Researcher: The target is an SCP2 domain-containing protein, or possibly one domain of it, from an unclassified Candidatus Bathyarchaeota archaeon. The site is mostly helical, with some strand and loop, and the binder is a 92-residue minibinder.

Target sequence: MLLRYESQEFSEELKKRMNSNKEYREKAKGMAWKTLFIVEDMCFAVYSDYLDGELVERKHVPSRQIDEYKKKADFVVGIPTYELSVEIAAGRKSLETLFMNRTLKLEGSVFKALQYRGAIELAGKITAQLTNESSIPSKEDFVKVFSEQGLL

Starting binder: GLEEIVNRIKNPEVRKLFKELLKQLKEVIREIDFTNEELADFLKRIGKLMAEEDDIGLDEEFHNEFFGAAEKFVKEHGKEALIEAFEKLINQ

Structure prediction before any mutation:
């Protein structure tokens, strides 16, 4: 049975795969930071808490709390559209390329991002493997589901 | 120039961290097929981000000055010259 992209089950499976990947854990040693990814055209936001590389918490932030979580995050990434967020999650677009062409909005410690570049790349590959195994809802269905949950 | 700016870093721990930043930037610059204009823009953007959130122990003025000079250097001398300049700074 396919997991639904960004369901709670998707988040738990991603945490499991990240935290059990030996190469990722080696590259992510010492990585302690909080990230916030925002899909700007619907205000869908994911807050991730890393401690010594372990993804300790990955949670969907209600849109009304985005500004609060920006203050907590060490690194904030704004992605303009749902469609692009899926392309990134599926590994079809790289964060580095999108940074270079000014498509992404970035706030926070670029030095930490550069220091852990290898870990970030592996995290992206693990995410892509899971995303490509997952059911990807239309933008409309995504918004409907998360609005019903009070997150949008 | 770039060397003059880096030579102002007197704290050895701060200098070490800045050299580490330059090492990471050099790797990115070698991996990505930048035009000189794209590289100048990348350096300008990195400078802005470092000025807004410094983790090294250097102030906004330092980052603006260094990355502004690096942007100008790329426009005048190109990508390969910038890589060589970064290598000299890293190894001094």

How do they meet?

Modeller: The structures and all effects on binding are predictions from a computer model, not measurements. The binder's second and third helices and nearby loops cover the target's hydrophobic F99, M100, V110, F111 and L114, with salt bridges to R102 and R117. Residues numbered 96 and above are the target's; lower numbers are the binder's. Each design is compared with the template, the best design so far.

Researcher: In the second helix, L21 touches the target's F111, and L25 its L114. What do L21->A and L25->M do?

Modeller: The design scores below the template. A21 still reaches F111, but M25 only grazes L114. Thinner hydrophobic cover probably costs more than a new contact between I46 and V110 returns.

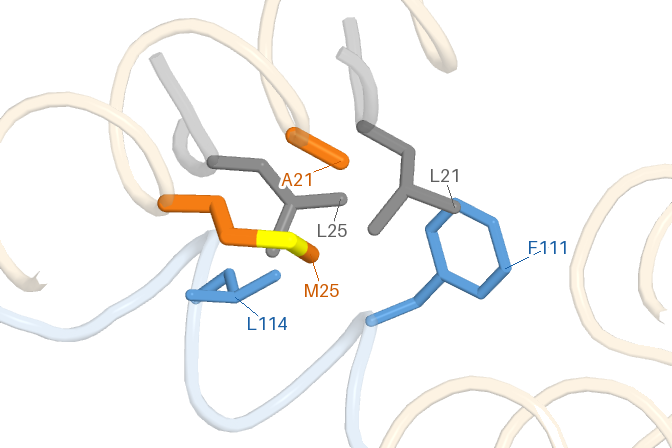
L21->A and L25->M near F111 and L114, with old side chains gray, new ones orange and target residues blue. Throughout, dashed lines are the polar contacts of just the one model drawn; a bond that most other predictions lack is treated as absent in the text.

Researcher: V28 rests against R117, and L49, in the third helix, against F99 and V110. What about V28->I with L49->K?

Modeller: That is a predicted loss. I28 adds E96 and M100, while K49 keeps its neighbours and hydrogen-bonds to the L106 backbone. M50 loses V110. Placing a charge against hydrophobic residues may outweigh the added contacts.

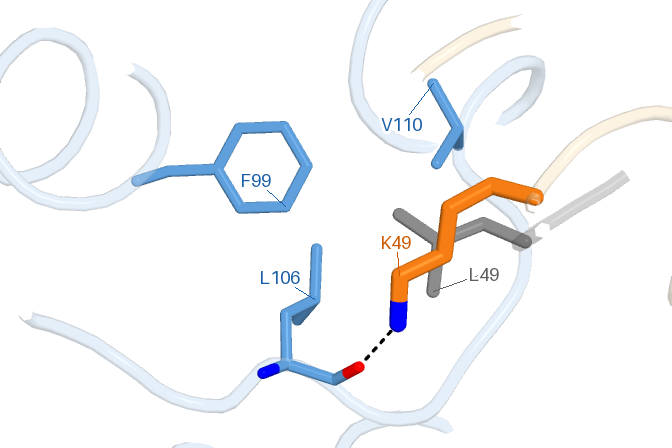
L49->K with the target's F99, L106 and V110.

Researcher: The loop residue D55 hydrogen-bonds to S109 and touches F111. Suppose D55->K comes with V28->S, beside R117?

Modeller: It comes out far behind, and the prediction finds no reliable placement for the binder. Lysine reverses the charge and cannot accept aspartate's hydrogen bond, while serine offers less nonpolar surface. Either could matter.

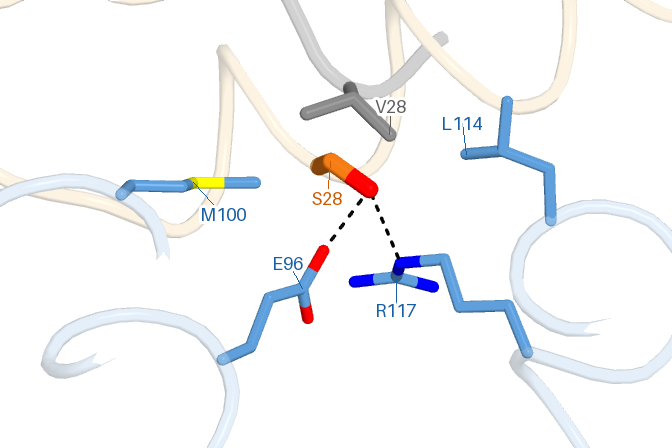
V28->S near the target's E96, M100, L114 and R117.

Researcher: In the loops, I32 contacts M100 and E53 contacts G108. How do I32->L and E53->Y fare?

Modeller: They bring a predicted gain, and this design becomes the template. L32 touches E96 as well as M100. Y53 lies over E107 and G108 and hydrogen-bonds to E107. Replacing a negative charge near that glutamate with a hydrogen-bond donor plausibly helps, though the leucine may contribute too.

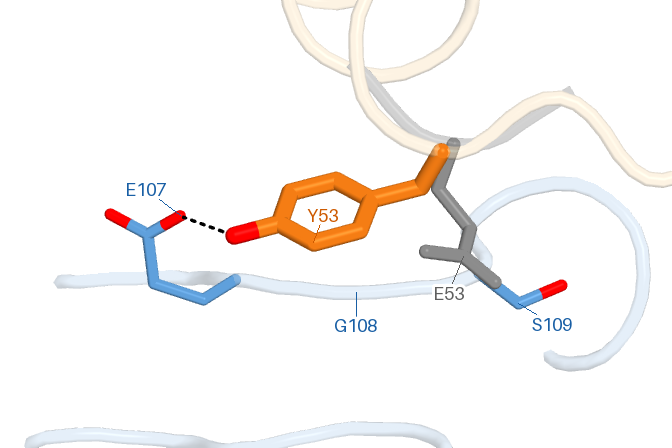
E53->Y beside the target's E107, G108 and S109.

Researcher: L17 touches F111, and I46 now sits against F99 and V110. What follows from L17->E and I46->N?

Modeller: A large predicted loss, with no dependable binding arrangement. Both put polar groups against hydrophobic surface, where shedding water is likely to be costly.

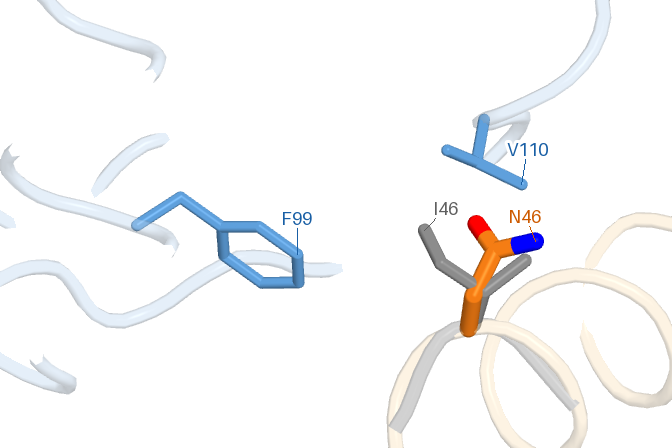
I46->N overlaid on the template's pose, near the target's F99 and V110.

Researcher: Q24 contacts L114, and F34 contacts M100. And with Q24->I and F34->M?

Modeller: The design scores about level with the template, which stays. I24 adds Q115, M34 keeps M100, and E27 forms a salt bridge with R117. However, L25 and L32 lose their target contacts, so the changes may cancel.

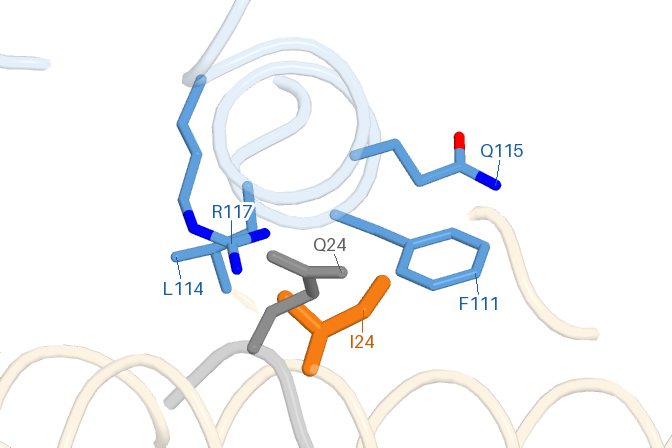
Q24->I among the target's F111, L114, Q115 and R117.

Researcher: D41 forms a salt bridge with R102, while L49 touches F99, L106 and V110. What of D41->E with L49->H?

Modeller: This scores far below the template. E41 keeps the bridge. H49 hydrogen-bonds to the L106 backbone instead of nestling against that residue, and D55 shifts from F111 to K112. I suspect the polar ring suits this hydrophobic spot poorly.

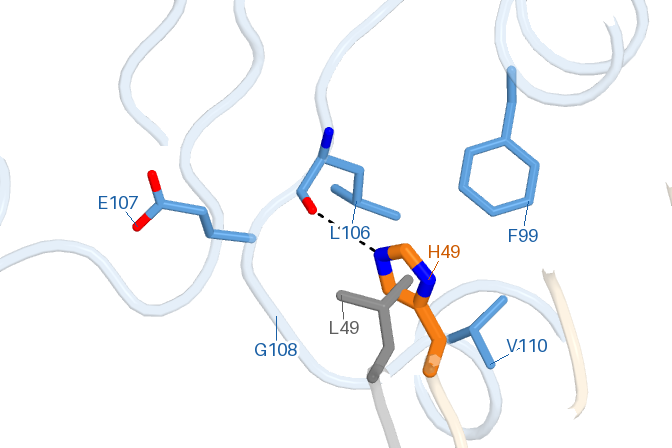
L49->H near the target's F99, L106 and V110.

Researcher: What happens with L25->Q, against L114, and D55->N, at S109 and F111?

Modeller: The design falls far behind in the prediction and has no convincing pose. Asparagine keeps aspartate's shape, so the charge may matter, but making position 25 polar could also explain it.

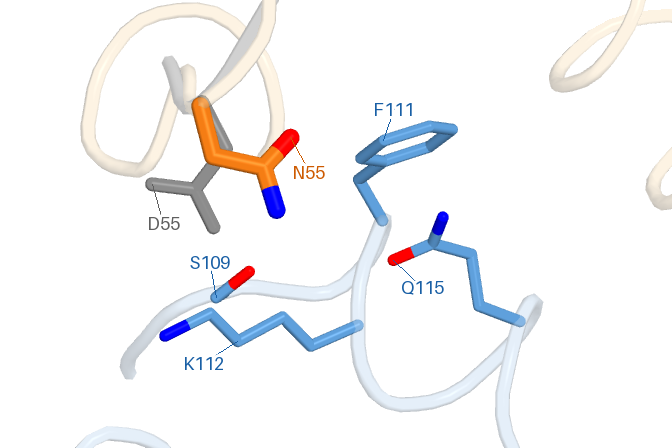
D55->N overlaid on the template's pose, near the target's S109, F111 and K112.

Researcher: Take the leucine on F111 and the one on F99, L106 and V110. How about L21->K and L49->D?

Modeller: The prediction shows a loss. The binder shifts, with K21 still on F111 and D49 leaving F99 to hydrogen-bond with S109 and the backbone of V110 and F111. L17 loses F111, and Q24 and L25 lose L114. The new polar bonds apparently cannot replace that hydrophobic cover.

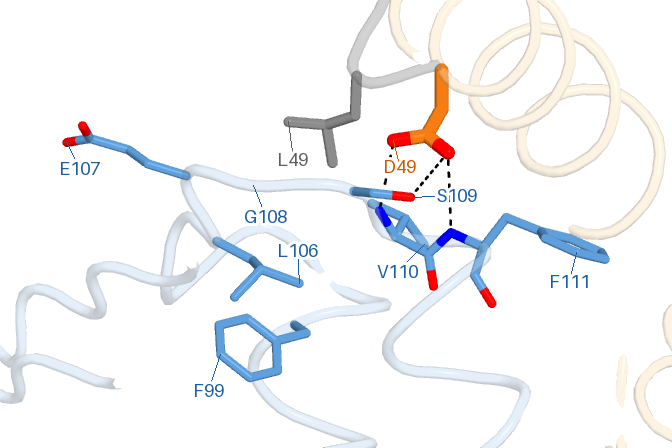
L49->D with the target's F99, S109, V110 and F111.

Researcher: F42 leans on F99, which L49 also touches. Where do F42->L and L49->M land?

Modeller: Below the template in the prediction. M49 keeps leucine's contacts, but L42 touches M100 instead of F99, and R45 and I46 also stop packing against F99. Uncovering that ring is the likely cost.

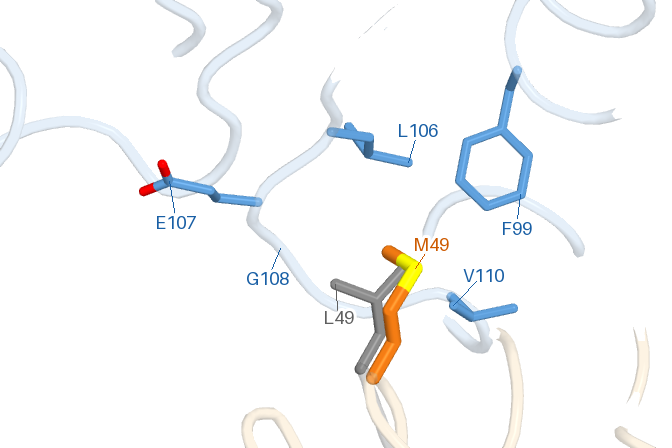
L49->M near the target's F99, L106 and V110.

Researcher: L21 meets F111 and Q24 meets L114. What do L21->I and Q24->P give?

Modeller: This design comes out ahead in the prediction and is the new template. I21 spans F111, L114 and Q115, and P24 touches L114 and R117. E27 bridges to R117 and V28 reaches E96, although L17 loses F111. Proline usually strains a helix, but here the pair may seat it more snugly.

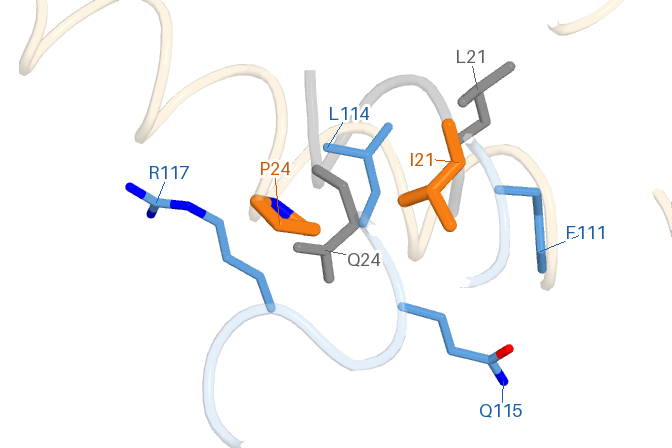
L21->I and Q24->P facing the target's F111, L114, Q115 and R117.

Researcher: With P24 on L114 and R117, and F34 on M100, what about P24->L and F34->M?

Modeller: It scores below the template. M34 keeps M100, but L24 touches only L114, I21 loses L114 and Q115, and E27's salt bridge disappears. Since M34 also appeared in a design that scored level, losing proline seems the likelier cause.

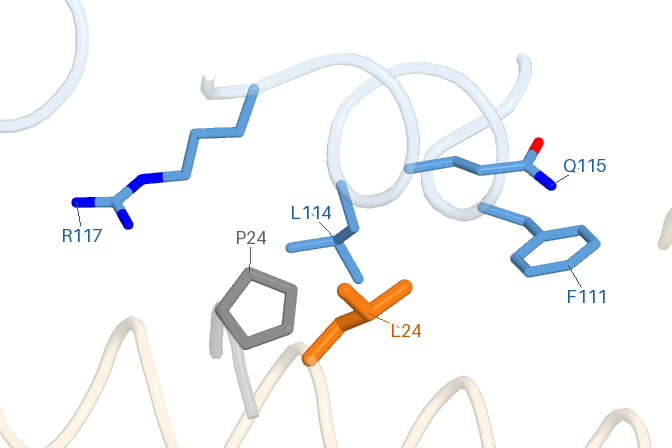
P24->L near the target's F111, L114, Q115 and R117.

Researcher: E31 bridges to R117 but lies near the negative E121, and D55 still bonds to S109. What about E31->Y with D55->M?

Modeller: The predicted loss is large, and the binder's position becomes uncertain. Neither replacement can preserve those polar interactions as they were. Every D55 replacement has ended this way, suggesting that aspartate anchors the loop, although each came with another mutation.

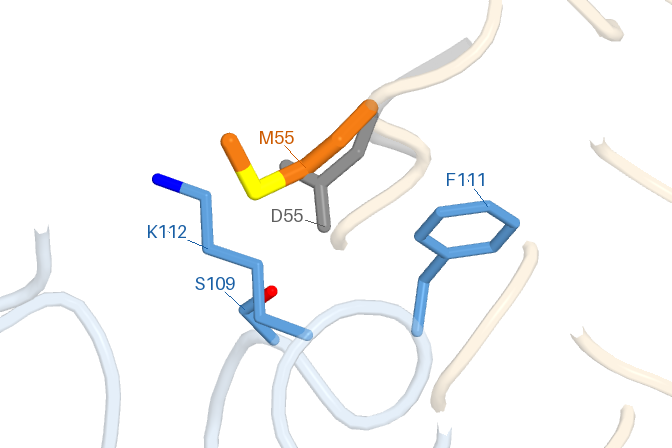
D55->M overlaid on the template's pose, near the target's S109, F111 and K112.

Researcher: F34 touches M100, whereas K44 has no consistent target contact. How do F34->I and K44->R compare?

Modeller: The design scores above the template and replaces it. I34 keeps M100, R44 sits near the similarly charged R102, and L49 loses L106. These contacts do not explain the gain.

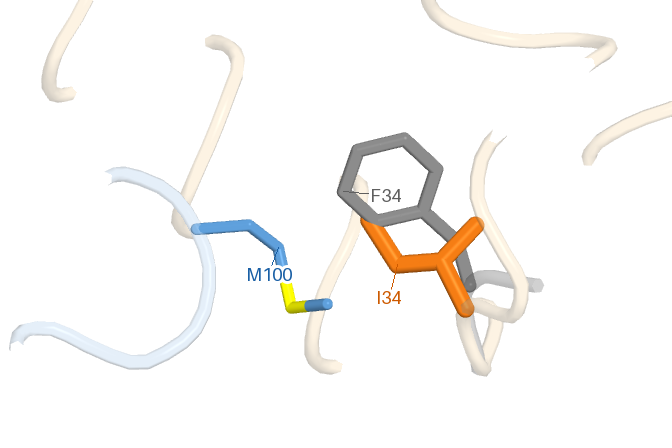
F34->I beside the target's M100.

Researcher: R8, in the first helix, makes no lasting target contact, and D33 just brushes M100. And R8->K with D33->E?

Modeller: The prediction is essentially unchanged, so the template stays. Contacts are the same, as one might expect from peripheral swaps that preserve charge.

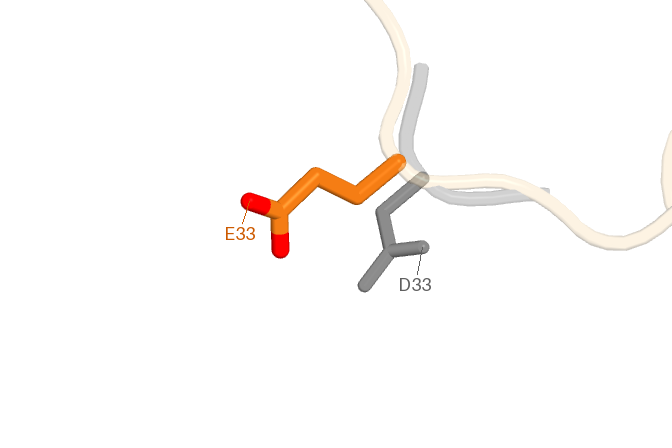
D33->E, with no target residue close enough to draw.

Researcher: K26 has no regular partner on the target, and M50 contacts V110 and F111. What do K26->R and M50->F do?

Modeller: They put the design far behind in the prediction. R26 remains unengaged. F50 adds L114, but I46 loses V110, so the rigid ring may crowd a space that flexible methionine fits.

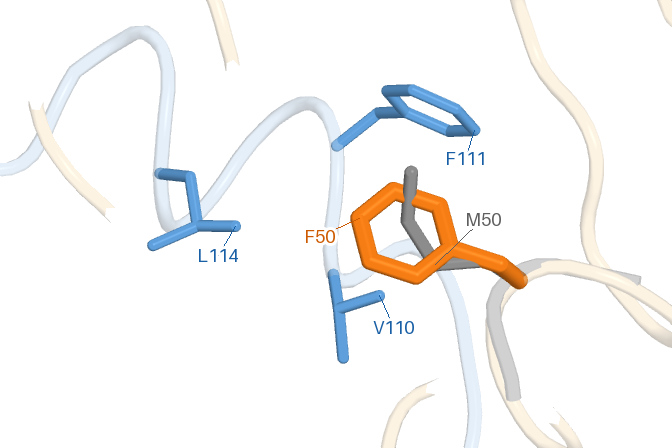
M50->F against the target's V110, F111 and L114.

Researcher: R45 hydrogen-bonds to the backbone of F99 and M100 and lies against F99 and R102, despite the latter's positive charge. L49 touches F99 and V110. What about R45->Y and L49->M?

Modeller: A large predicted loss results. Y45 keeps only R102, M49 only V110, and D41's salt bridge goes. Losing the backbone bonds and the cover over F99 probably both hurt.

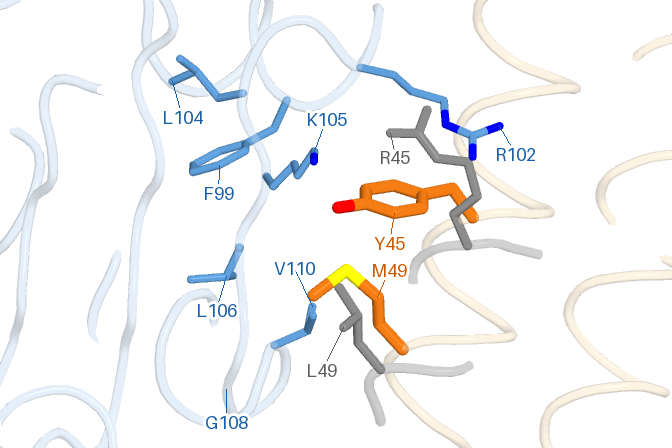
R45->Y and L49->M near the target's F99, R102 and V110.

Researcher: E38 has no stable target contact. What if E38->N accompanies R45->H, at the arginine bonded to the F99 and M100 backbone?

Modeller: That scores far below the template. N38 stays unengaged, and H45 touches F99 and R102 without the hydrogen bonds. As with tyrosine, this suggests that arginine's reach and donor groups outweigh any repulsion from R102.

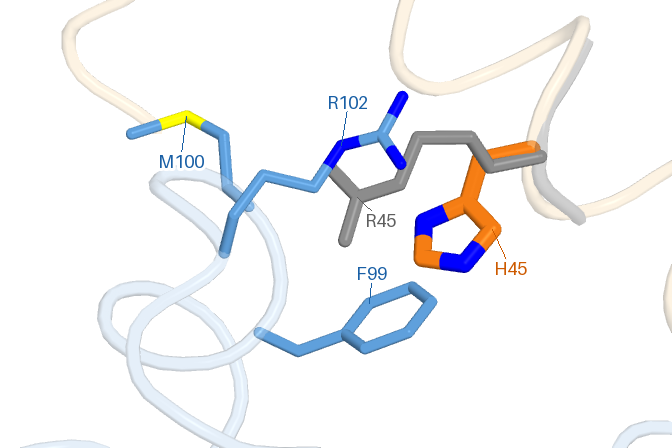
R45->H with the target's F99, M100 and R102.

Researcher: Which design is best overall?

Modeller: The one carrying L21->I, Q24->P, I32->L, F34->I, K44->R and E53->Y. It scores far above the start, with a confidently predicted interface.

Final binder: GLEEIVNRIKNPEVRKLFKEILKPLKEVIRELDITNEELADFLRRIGKLMAEYDDIGLDEEFHNEFFGAAEKFVKEHGKEALIEAFEKLINQ

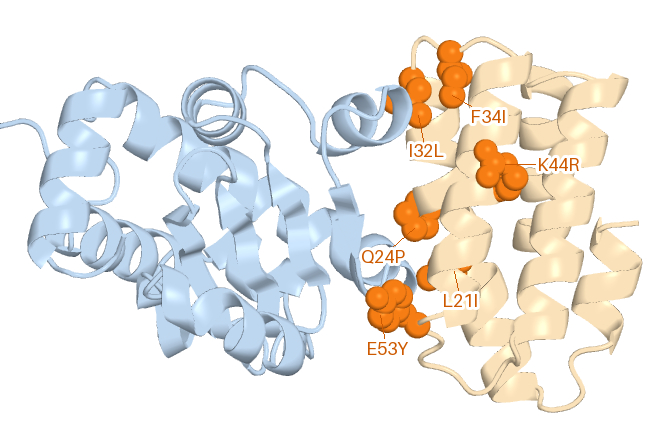
The final complex, with the target pale blue, the binder pale orange and side chains that differ from the start as orange spheres.

Researcher: What does this target want from a binder?

Modeller: The predictions favor well-fitted nonpolar cover, though paired mutations leave individual contributions uncertain. The binder's I21, P24, L25 and I56 cover the target's F111 and L114 region. F42, I46, L49 and M50 cover F99 and V110, and L32 and I34 meet M100.

Around that core, they favor arginine at 45 for the target's backbone, aspartate at 55 for S109, and tyrosine at 53 over E107 and G108. Acidic side chains at 27 and 31 pair with R117, and one at 41 with R102.

The predictions argue against replacing R45 or D55, putting an aromatic ring at 50, or introducing polar residues into the hydrophobic core, especially at 49, even when they add hydrogen bonds.